The target is Programmed cell death protein 5.

Target sequence: MADEELEALRRQRLAELQAKHGDPGDAAQQEAKHREAEMRNSILAQVLDQSARARLSNLALVKPEKTKAVENYLIQMARYGQLSEKVSEQGLIEILKKVSQQTEKTTTVKFNRRKVMDSDEDDDY

Starting minibinder sequence: SELDEVRAMIQLVEDDIRIYEWQLLDLSIKIRQKISKIRNGEDTRENRRELRQLIREFMRVLRQYRRAIRELVLFKRHERRLEAEIAAAQ

Predicted structure:
Amino acid sequence: MADEELEALRRQRLAELQAKHGDPGDAAQQEAKHREAEMRNSILAQVLDQSARARLSNLALVKPEKTKAVENYLIQMARYGQLSEKVSEQGLIEILKKVSQQTEKTTTVKFNRRKVMDSDEDDDY
Amino acid sequence: SELDEVRAMIQLVEDDIRIYEWQLLDLSIKIRQKISKIRNGEDTRENRRELRQLIREFMRVLRQYRRAIRELVLFKRHERRLEAEIAAAQ
Repeated sequence: MADEELEALRRQRLAELQAKHGDPGDAAQQEAKHREAEMRNSILAQVLDQSARARLSNLALVKPEKTKAVENYLIQMARYGQLSEKVSEQGLIEILKKVSQQTEKTTTVKFNRRKVMDSDEDDDY
Repeated sequence: SELDEVRAMIQLVEDDIRIYEWQLLDLSIKIRQKISKIRNGEDTRENRRELRQLIREFMRVLRQYRRAIRELVLFKRHERRLEAEIAAAQ
């Protein structure tokens, strides 16, 4: 067994641990959060063209919750390999509609089952 | 304690694994976009070279990820042994 290499790895991990948890203000935890935010933003920059990214940034100023939902949707599309090309501003608008429709469709389906007894469903089609 | 130390090492390795997973996602997007570019008429020597470089980097990070998974297995096995020793002493 290469005890020297294993012990070196343990010392490296211990030193890394002390650097991350030695600060009472959790500076190592803040660095980890910053690294993940950088990676998340890198993903979004790769899947959005410049005009789409600018539009999403503007949306973030007005509707931060909707912006977060769209960002999460884009990341999931990337995870499933559904983003072979950068999303244009028009493509982003279509995704915004899709996110809104999924929320509305889930809510509408619940309410429409109760409301079908009242009237026709002409508004949903 | 030794148990506390190994649990902290497990956390460090798990954090590394999460970063590697983000890196692999990043590279997979770049690879797919390069492939799409080549298929859409930009099948150039430079684009093929860049695609090969992206794949090599993906494989490099994948090896780091696999090594980290093996480290995690070793540390978790050590954690369970320490827990069993403590339980047996009680």

Every structure and outcome here is a computer prediction, not a laboratory measurement.

## Variant 1: I19Q and R32L

I19Q with R32L against the starting sequence, our first working design: a large predicted advantage to the working design. Both positions lie on the binder's first helix, where Ile19 rests against target Arg35 and Arg32 against target Gly81. The variant has no reliable placement on the target, and we cannot tell which mutation is responsible.

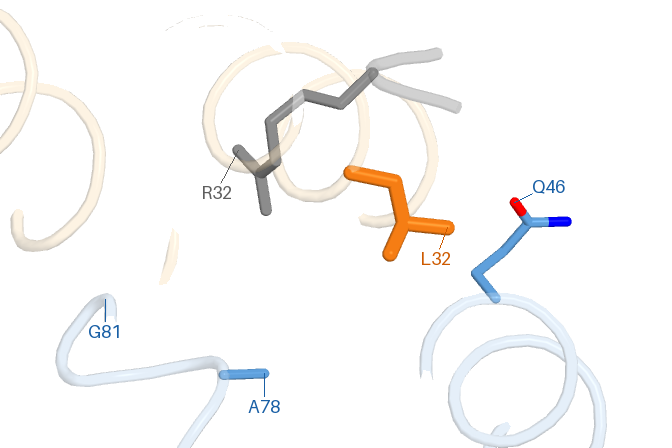
R32L near target Gln46, Ala78 and Gly81, with the old side chain gray, the new one orange and target residues blue. Throughout, dashed lines are the polar contacts of just the one model drawn; the discussion ignores those that don't recur across predictions.

## Variant 2: D16S

Against the working design, D16S is predicted to leave binding essentially unchanged. Binder Asp16 forms a salt bridge with target Arg13 but also sits near the negative charge of target Glu16. Serine makes no lasting contact, so losing an attraction and a repulsion together may roughly cancel out. Asp16 stays.

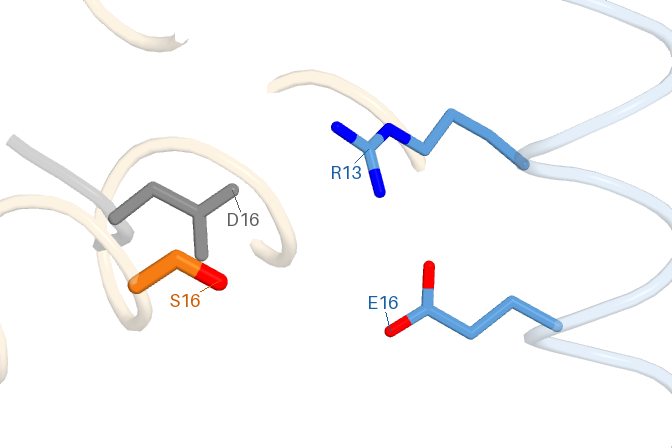
D16S beside target Arg13 and Glu16.

## Variant 3: L12I

Next is L12I, and the predicted call is no real effect on binding. Either side chain at this first-helix position leans on target Leu17, suggesting that the hydrophobic contact tolerates a change in branching. We keep leucine.

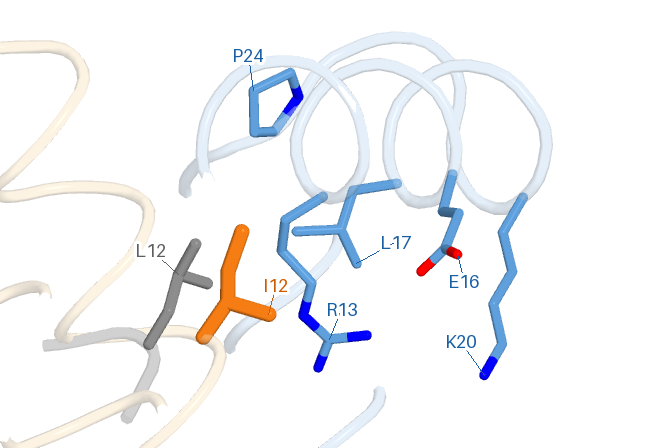
L12I with target Arg13, Glu16, Leu17, Lys20 and Pro24.

## Variant 4: W22E

Versus the working design, W22E is predicted to bind far worse. Binder Trp22, midway along the first helix, lies against target Met39, Arg40, Ile43 and Ile75. With glutamate there, no convincing complex emerges. The likely problem is that a smaller, charged side chain covers this largely nonpolar patch poorly and is costly to take out of water.

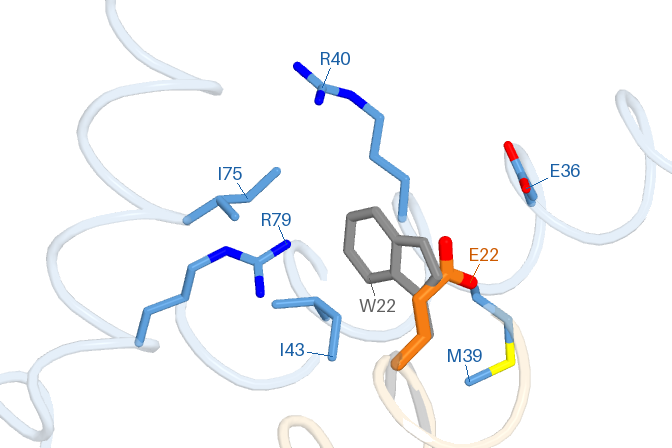
W22E superimposed on the earlier design's pose, among target Met39, Arg40, Ile43 and Ile75.

## Variant 5: L12M and L25Y

In this binder, L12M with L25Y sharply reduces predicted binding. Binder Leu12 touches target Leu17, while binder Leu25 fits against target Ile43, Ala78 and Arg79. The variant cannot be placed with confidence. A bulky tyrosine might crowd the second site, but neither mutation is tested alone.

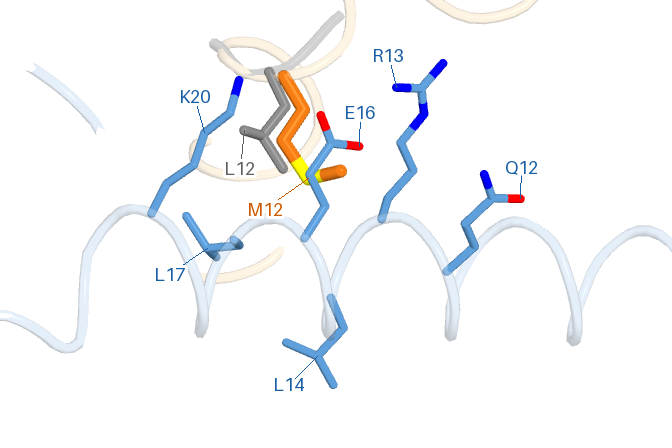
L12M overlaid on the earlier design's pose, near target Arg13, Leu14, Glu16 and Leu17.

## Variant 6: D26Q

D26Q against the working design: the predicted advantage goes to the working design by a wide margin. Binder Asp26 touches target Met39 and hydrogen bonds to target Ser42 and Gln46. Glutamine gives no dependable bound structure. Its polar end reaches one carbon farther out, so it may miss those partners while still needing hydrogen bonds in a partly enclosed space.

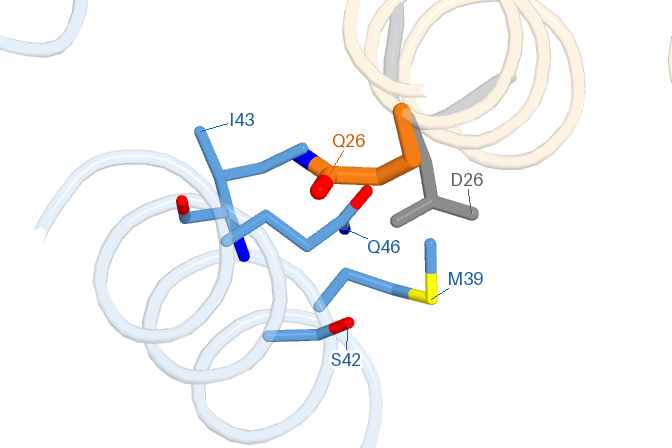
D26Q laid onto the earlier design's pose, with target Met39, Ser42, Ile43 and Gln46.

## Variant 7: W22D and E71W

Against the working design, W22D with E71W is predicted to make a much poorer binder. The pair removes the ring that covers target Met39, Arg40, Ile43 and Ile75, along with the salt bridge from Glu71, on the binder's second helix, to target Arg13. No clear binding mode remains. Given W22E, aspartate at position 22 could be enough to explain this, leaving the effect of E71W unknown.

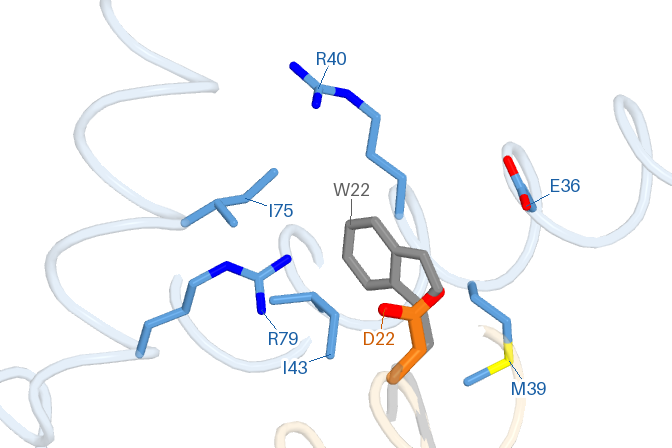
W22D superimposed on the earlier design's pose, among target Met39, Arg40, Ile43 and Ile75.

## Variant 8: I29N

For I29N, the predicted call is greatly reduced binding. Binder Ile29, two turns beyond Trp22, nestles among target Ile43, Val47 and Ala78. Those side chains offer an amide no hydrogen bonds, which probably explains why the asparagine variant finds no well-defined position on the target.

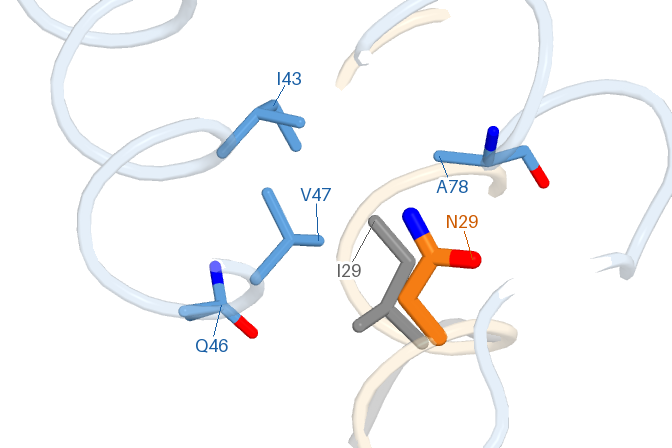
I29N overlaid on the earlier design's pose, with target Ile43, Gln46, Val47 and Ala78.

## Variant 9: D15N and I19M

Versus the working design, D15N with I19M is predicted to bind better. Binder Asp15 has no regular partner, whereas Asn15 rests on target Ala32. One turn along, Met19 retains isoleucine's contact with target Arg35, and elsewhere binder Asp26 loses its hydrogen bond to target Ser42. A neutral amide and a flexible methionine may settle more easily against this target helix, though their contributions cannot be separated. Both enter the working design.

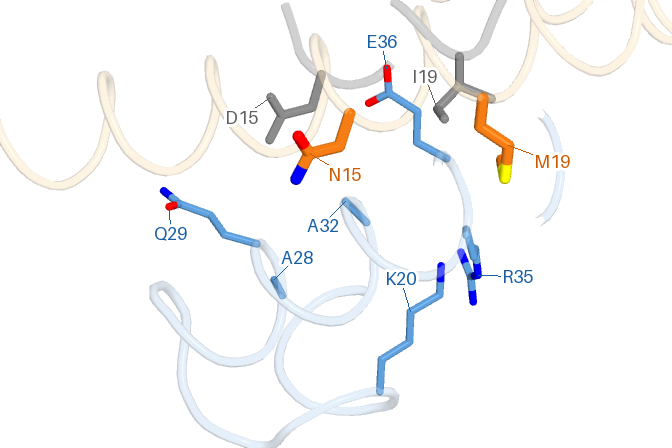
D15N and I19M with target Gln29, Ala32, Arg35 and Glu36.

## Variant 10: R81K

In this binder, R81K does not appreciably alter predicted binding. Arg81, on the binder's second helix, forms a salt bridge with target Asp3 that lysine does not maintain. Meanwhile binder Asn15 gains a hydrogen bond to target Gln29. Either the changes offset each other or the bridge counts for little, and Arg81 stays.

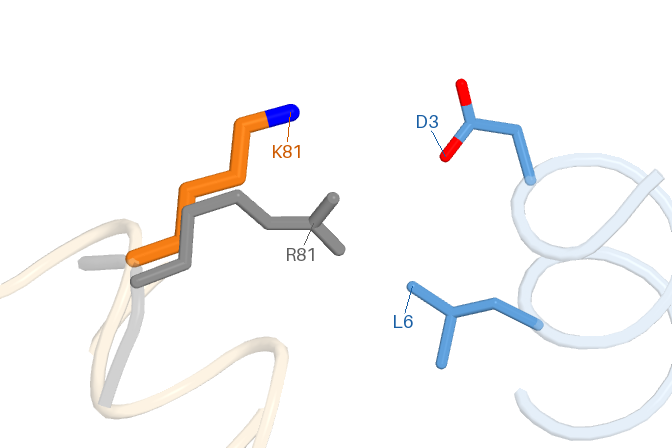
R81K near target Asp3 and Leu6.

## Variant 11: K30A and R32E

K30A with R32E against the working design: a large predicted advantage to the working design. Binder Lys30 only grazes target Gln46, while binder Arg32 touches target Gly81 and hydrogen bonds to the backbone of target Ala78. The variant sits differently, with Ala30 unengaged and Glu32 hydrogen bonded to target Asn72. Charge reversal is a plausible cause, since carbonyls at a helix end suit a positive donor, but it is not isolated here.

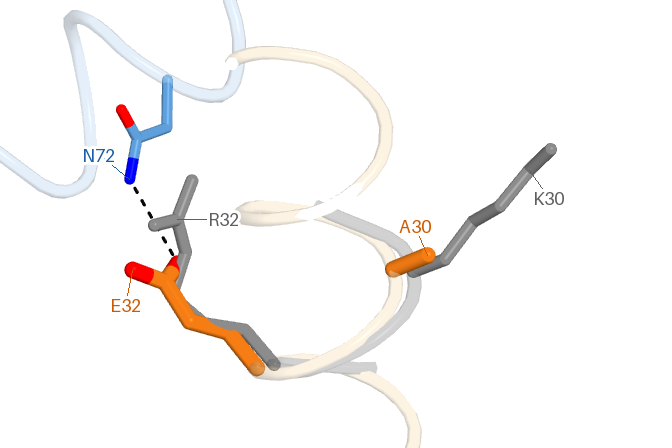
K30A and R32E with target Asn72, the old binder superimposed on the new pose.

## Variant 12: W22V

Against the working design, W22V is expected to leave a far weaker binder. Binder Trp22 now spans target Glu36, Met39, Arg40, Ile43 and Ile75, and valine yields no trustworthy complex. Being nonpolar is apparently not enough. Valine may be too short to reach across the patch, and its beta branching is less favorable in a helix.

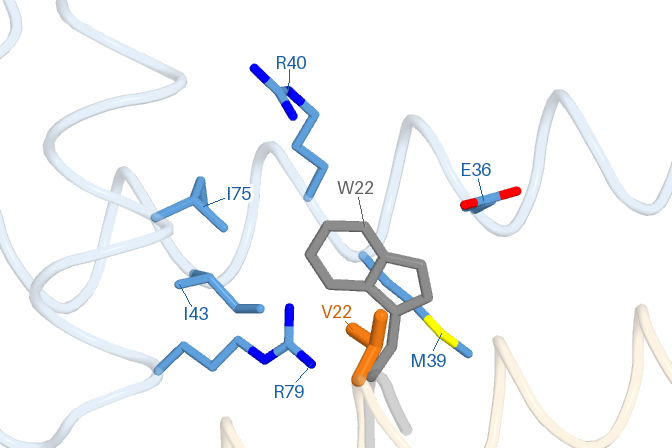
W22V among target Glu36, Met39, Arg40, Ile43 and Ile75.

## Variant 13: M9I and N40R

Turning to M9I with N40R, the prediction is enhanced binding. The mutations lie toward opposite ends of the binder's first helix. Ile9 keeps methionine's contacts with target Arg13 and Leu14 and adds target Arg10. Binder Asn40 has no stable partner in the working design, whereas arginine reaches target Glu85 to form a salt bridge. The extra packing, the charge pairing or both could help, and both mutations are carried forward.

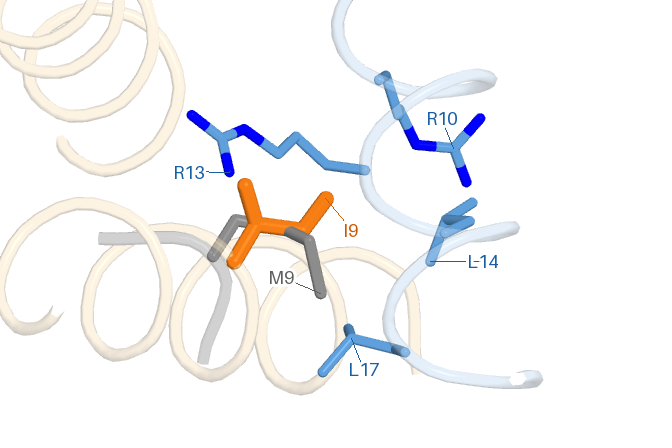
M9I with target Arg10, Arg13, Leu14 and Leu17.

## Variant 14: L12I

Versus the updated working design, L12I is predicted to bind about equally well. Binder Leu12 touches target Glu16 and Leu17, and isoleucine keeps only Leu17. Binder Asp16 also ceases to sit near the like charge of target Glu16, which may compensate. Leucine again stays.

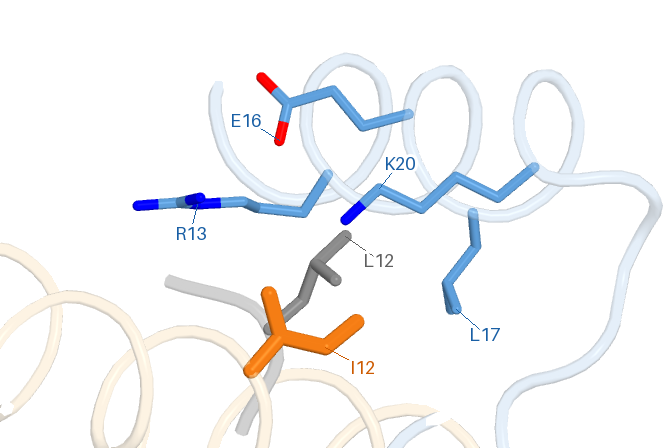
L12I beside target Arg13, Glu16, Leu17 and Lys20.

## Variant 15: F75D

In this binder, F75D boosts predicted binding. Phe75, on the binder's second helix, lies against target Leu6, Leu9, Arg10 and Arg13, while aspartate makes no persistent contact. Binder Glu2 now touches and forms a salt bridge with target Arg10, and binder Glu5 pairs with target Arg11. Binder Ile9 and Val13 lose target Arg13, and binder Leu12 loses target Glu16.

Removing the ring may let this arginine-rich target helix shift toward the binder's acidic residues, although with so much packing lost the contacts do not fully explain the gain. F75D joins the working design.

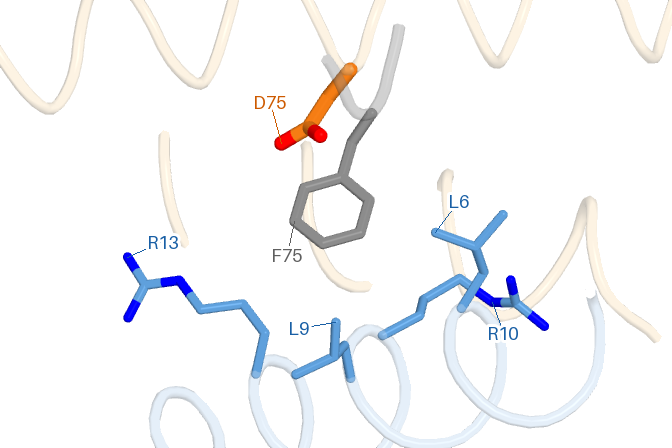
F75D with target Leu6, Leu9, Arg10 and Arg13.

## Variant 16: K30Q and R32K

K30Q with R32K against the working design: a predicted tie. Binder Gln30 only brushes target Gln46, where lysine makes fuller contact. Binder Lys32 keeps arginine's contact with target Gly81 and adds target Ser84. This fits the idea that positive charge matters more at position 32 than at 30, without proving it. Neither mutation is kept.

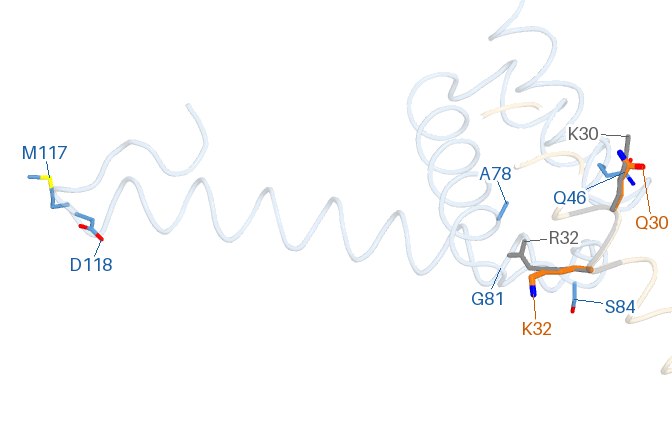
K30Q and R32K near target Gln46, Ala78, Gly81 and Ser84.

## Variant 17: W22L

Against the working design, W22L is predicted to leave binding much the same. Leucine still reaches target Glu36, Met39, Arg40 and Ile43, missing only Ile75. Binder Met19 gains contact with target Glu36, and binder Asp26 a hydrogen bond to target Gln46. In exchange, binder Ile29, Arg32 and Arg40 lose their respective links to target Ile43, Gly81 and Glu85.

The site therefore seems to need a nonpolar side chain with enough reach, which need not be aromatic. Trp22 is retained.

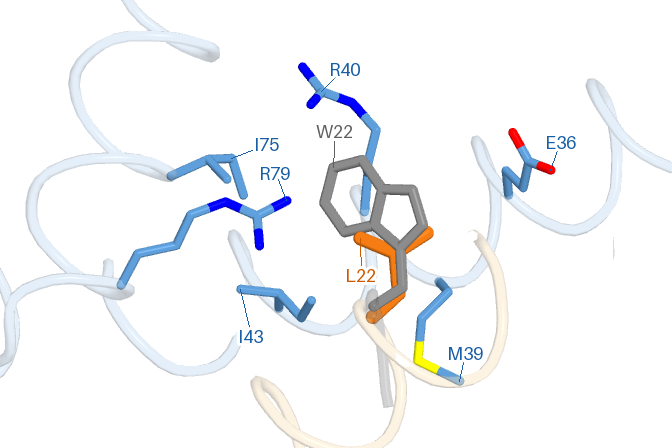
W22L among target Glu36, Met39, Arg40, Ile43 and Ile75.

## Variant 18: L24D

For L24D, the predicted call is no meaningful change in binding. Although position 24 is on the binder's first helix, neither residue there consistently meets the target, which probably explains why a charge is tolerated. Binder Asp26 gains a hydrogen bond to target Gln46 without evident benefit, and Leu24 stays.

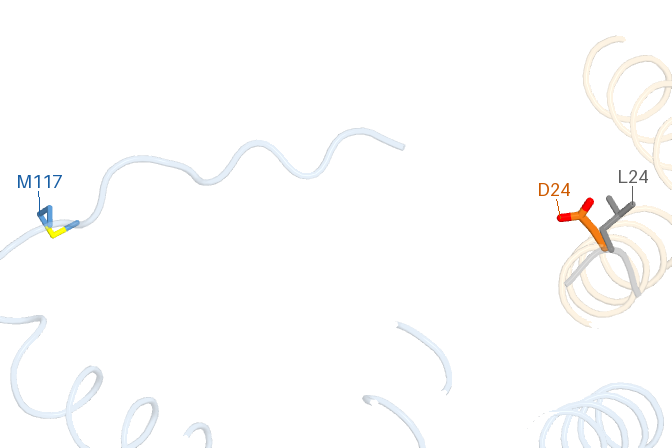
L24D with target Met117.

## Variant 19: D26L

Versus the working design, D26L is predicted to bind better. By now binder Asp26 touches target Met39 and Ile43 without its original hydrogen bonds. Leucine keeps both contacts and extends to target Ser42 and Gln46, while binder Gln33 gains a hydrogen bond to that same Gln46.

Leucine probably suits the nonpolar surroundings better than an unpaired carboxylate does. Removing the charge alone may not suffice, since neutral but polar glutamine fares badly in the starting design. D26L is kept.

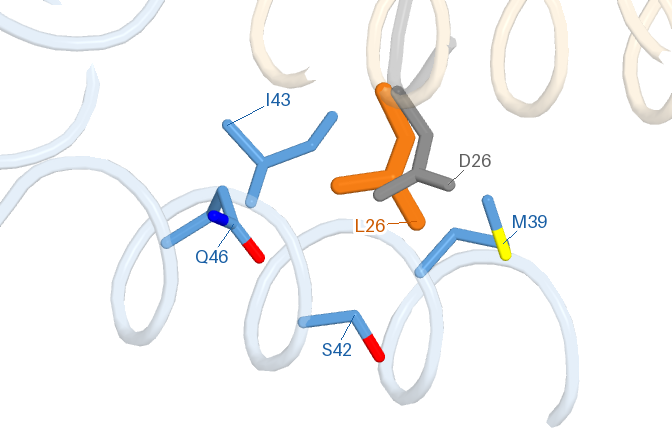
D26L with target Met39, Ser42, Ile43 and Gln46.

## The final design and what the target wants

The best design overall carries M9I, D15N, I19M, D26L, N40R and F75D. It is predicted to bind far better than the start, and its interface is modelled with confidence.

Final sequence: SELDEVRAIIQLVENDIRMYEWQLLLLSIKIRQKISKIRRGEDTRENRRELRQLIREFMRVLRQYRRAIRELVLDKRHERRLEAEIAAAQ

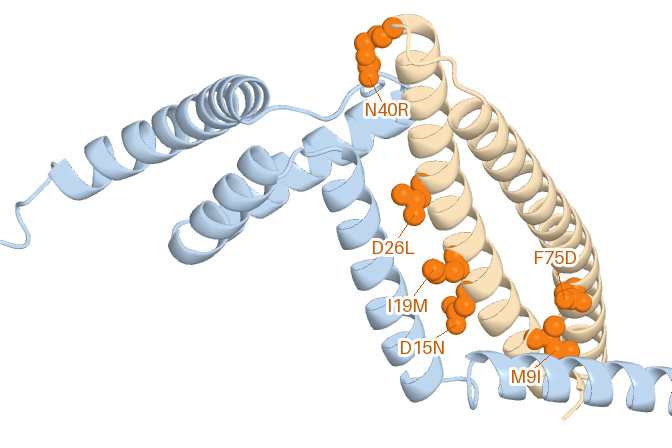
The whole final complex, with the target pale blue, the binder pale orange and side chains that differ from the start as orange spheres.

The predictions favor a long binder helix with a nonpolar center, where positions 22, 25, 26 and 29 cover target Met39, Ile43, Val47, Ile75 and Ala78. Tryptophan or leucine serves at 22, leucine at 25 and 26, and isoleucine at 29. Earlier on that helix, binder Ile9, Leu12 and Val13 gather around target Leu14 and Leu17, with isoleucine equally acceptable at 12. Between these patches, binder Asn15 and Met19 are favored as a pair, facing target Gln29, Ala32, Arg35 and Met39.

At the ends, the predictions favor complementary charge. Binder Glu2 and Glu5 meet target Arg10 in the final model, binder Glu71 meets target Arg13, and binder Arg40 meets target Glu85. Arginine or lysine fits at binder position 32, and aspartate is preferred to phenylalanine at 75 despite making no lasting contact.

The clearest things to avoid in the binder are an acid or a short valine at 22, glutamine at 26 and asparagine at 29. Tyrosine at 25 and loss of the positive charge at 32 are also suspect, though those predictions come only from paired mutations.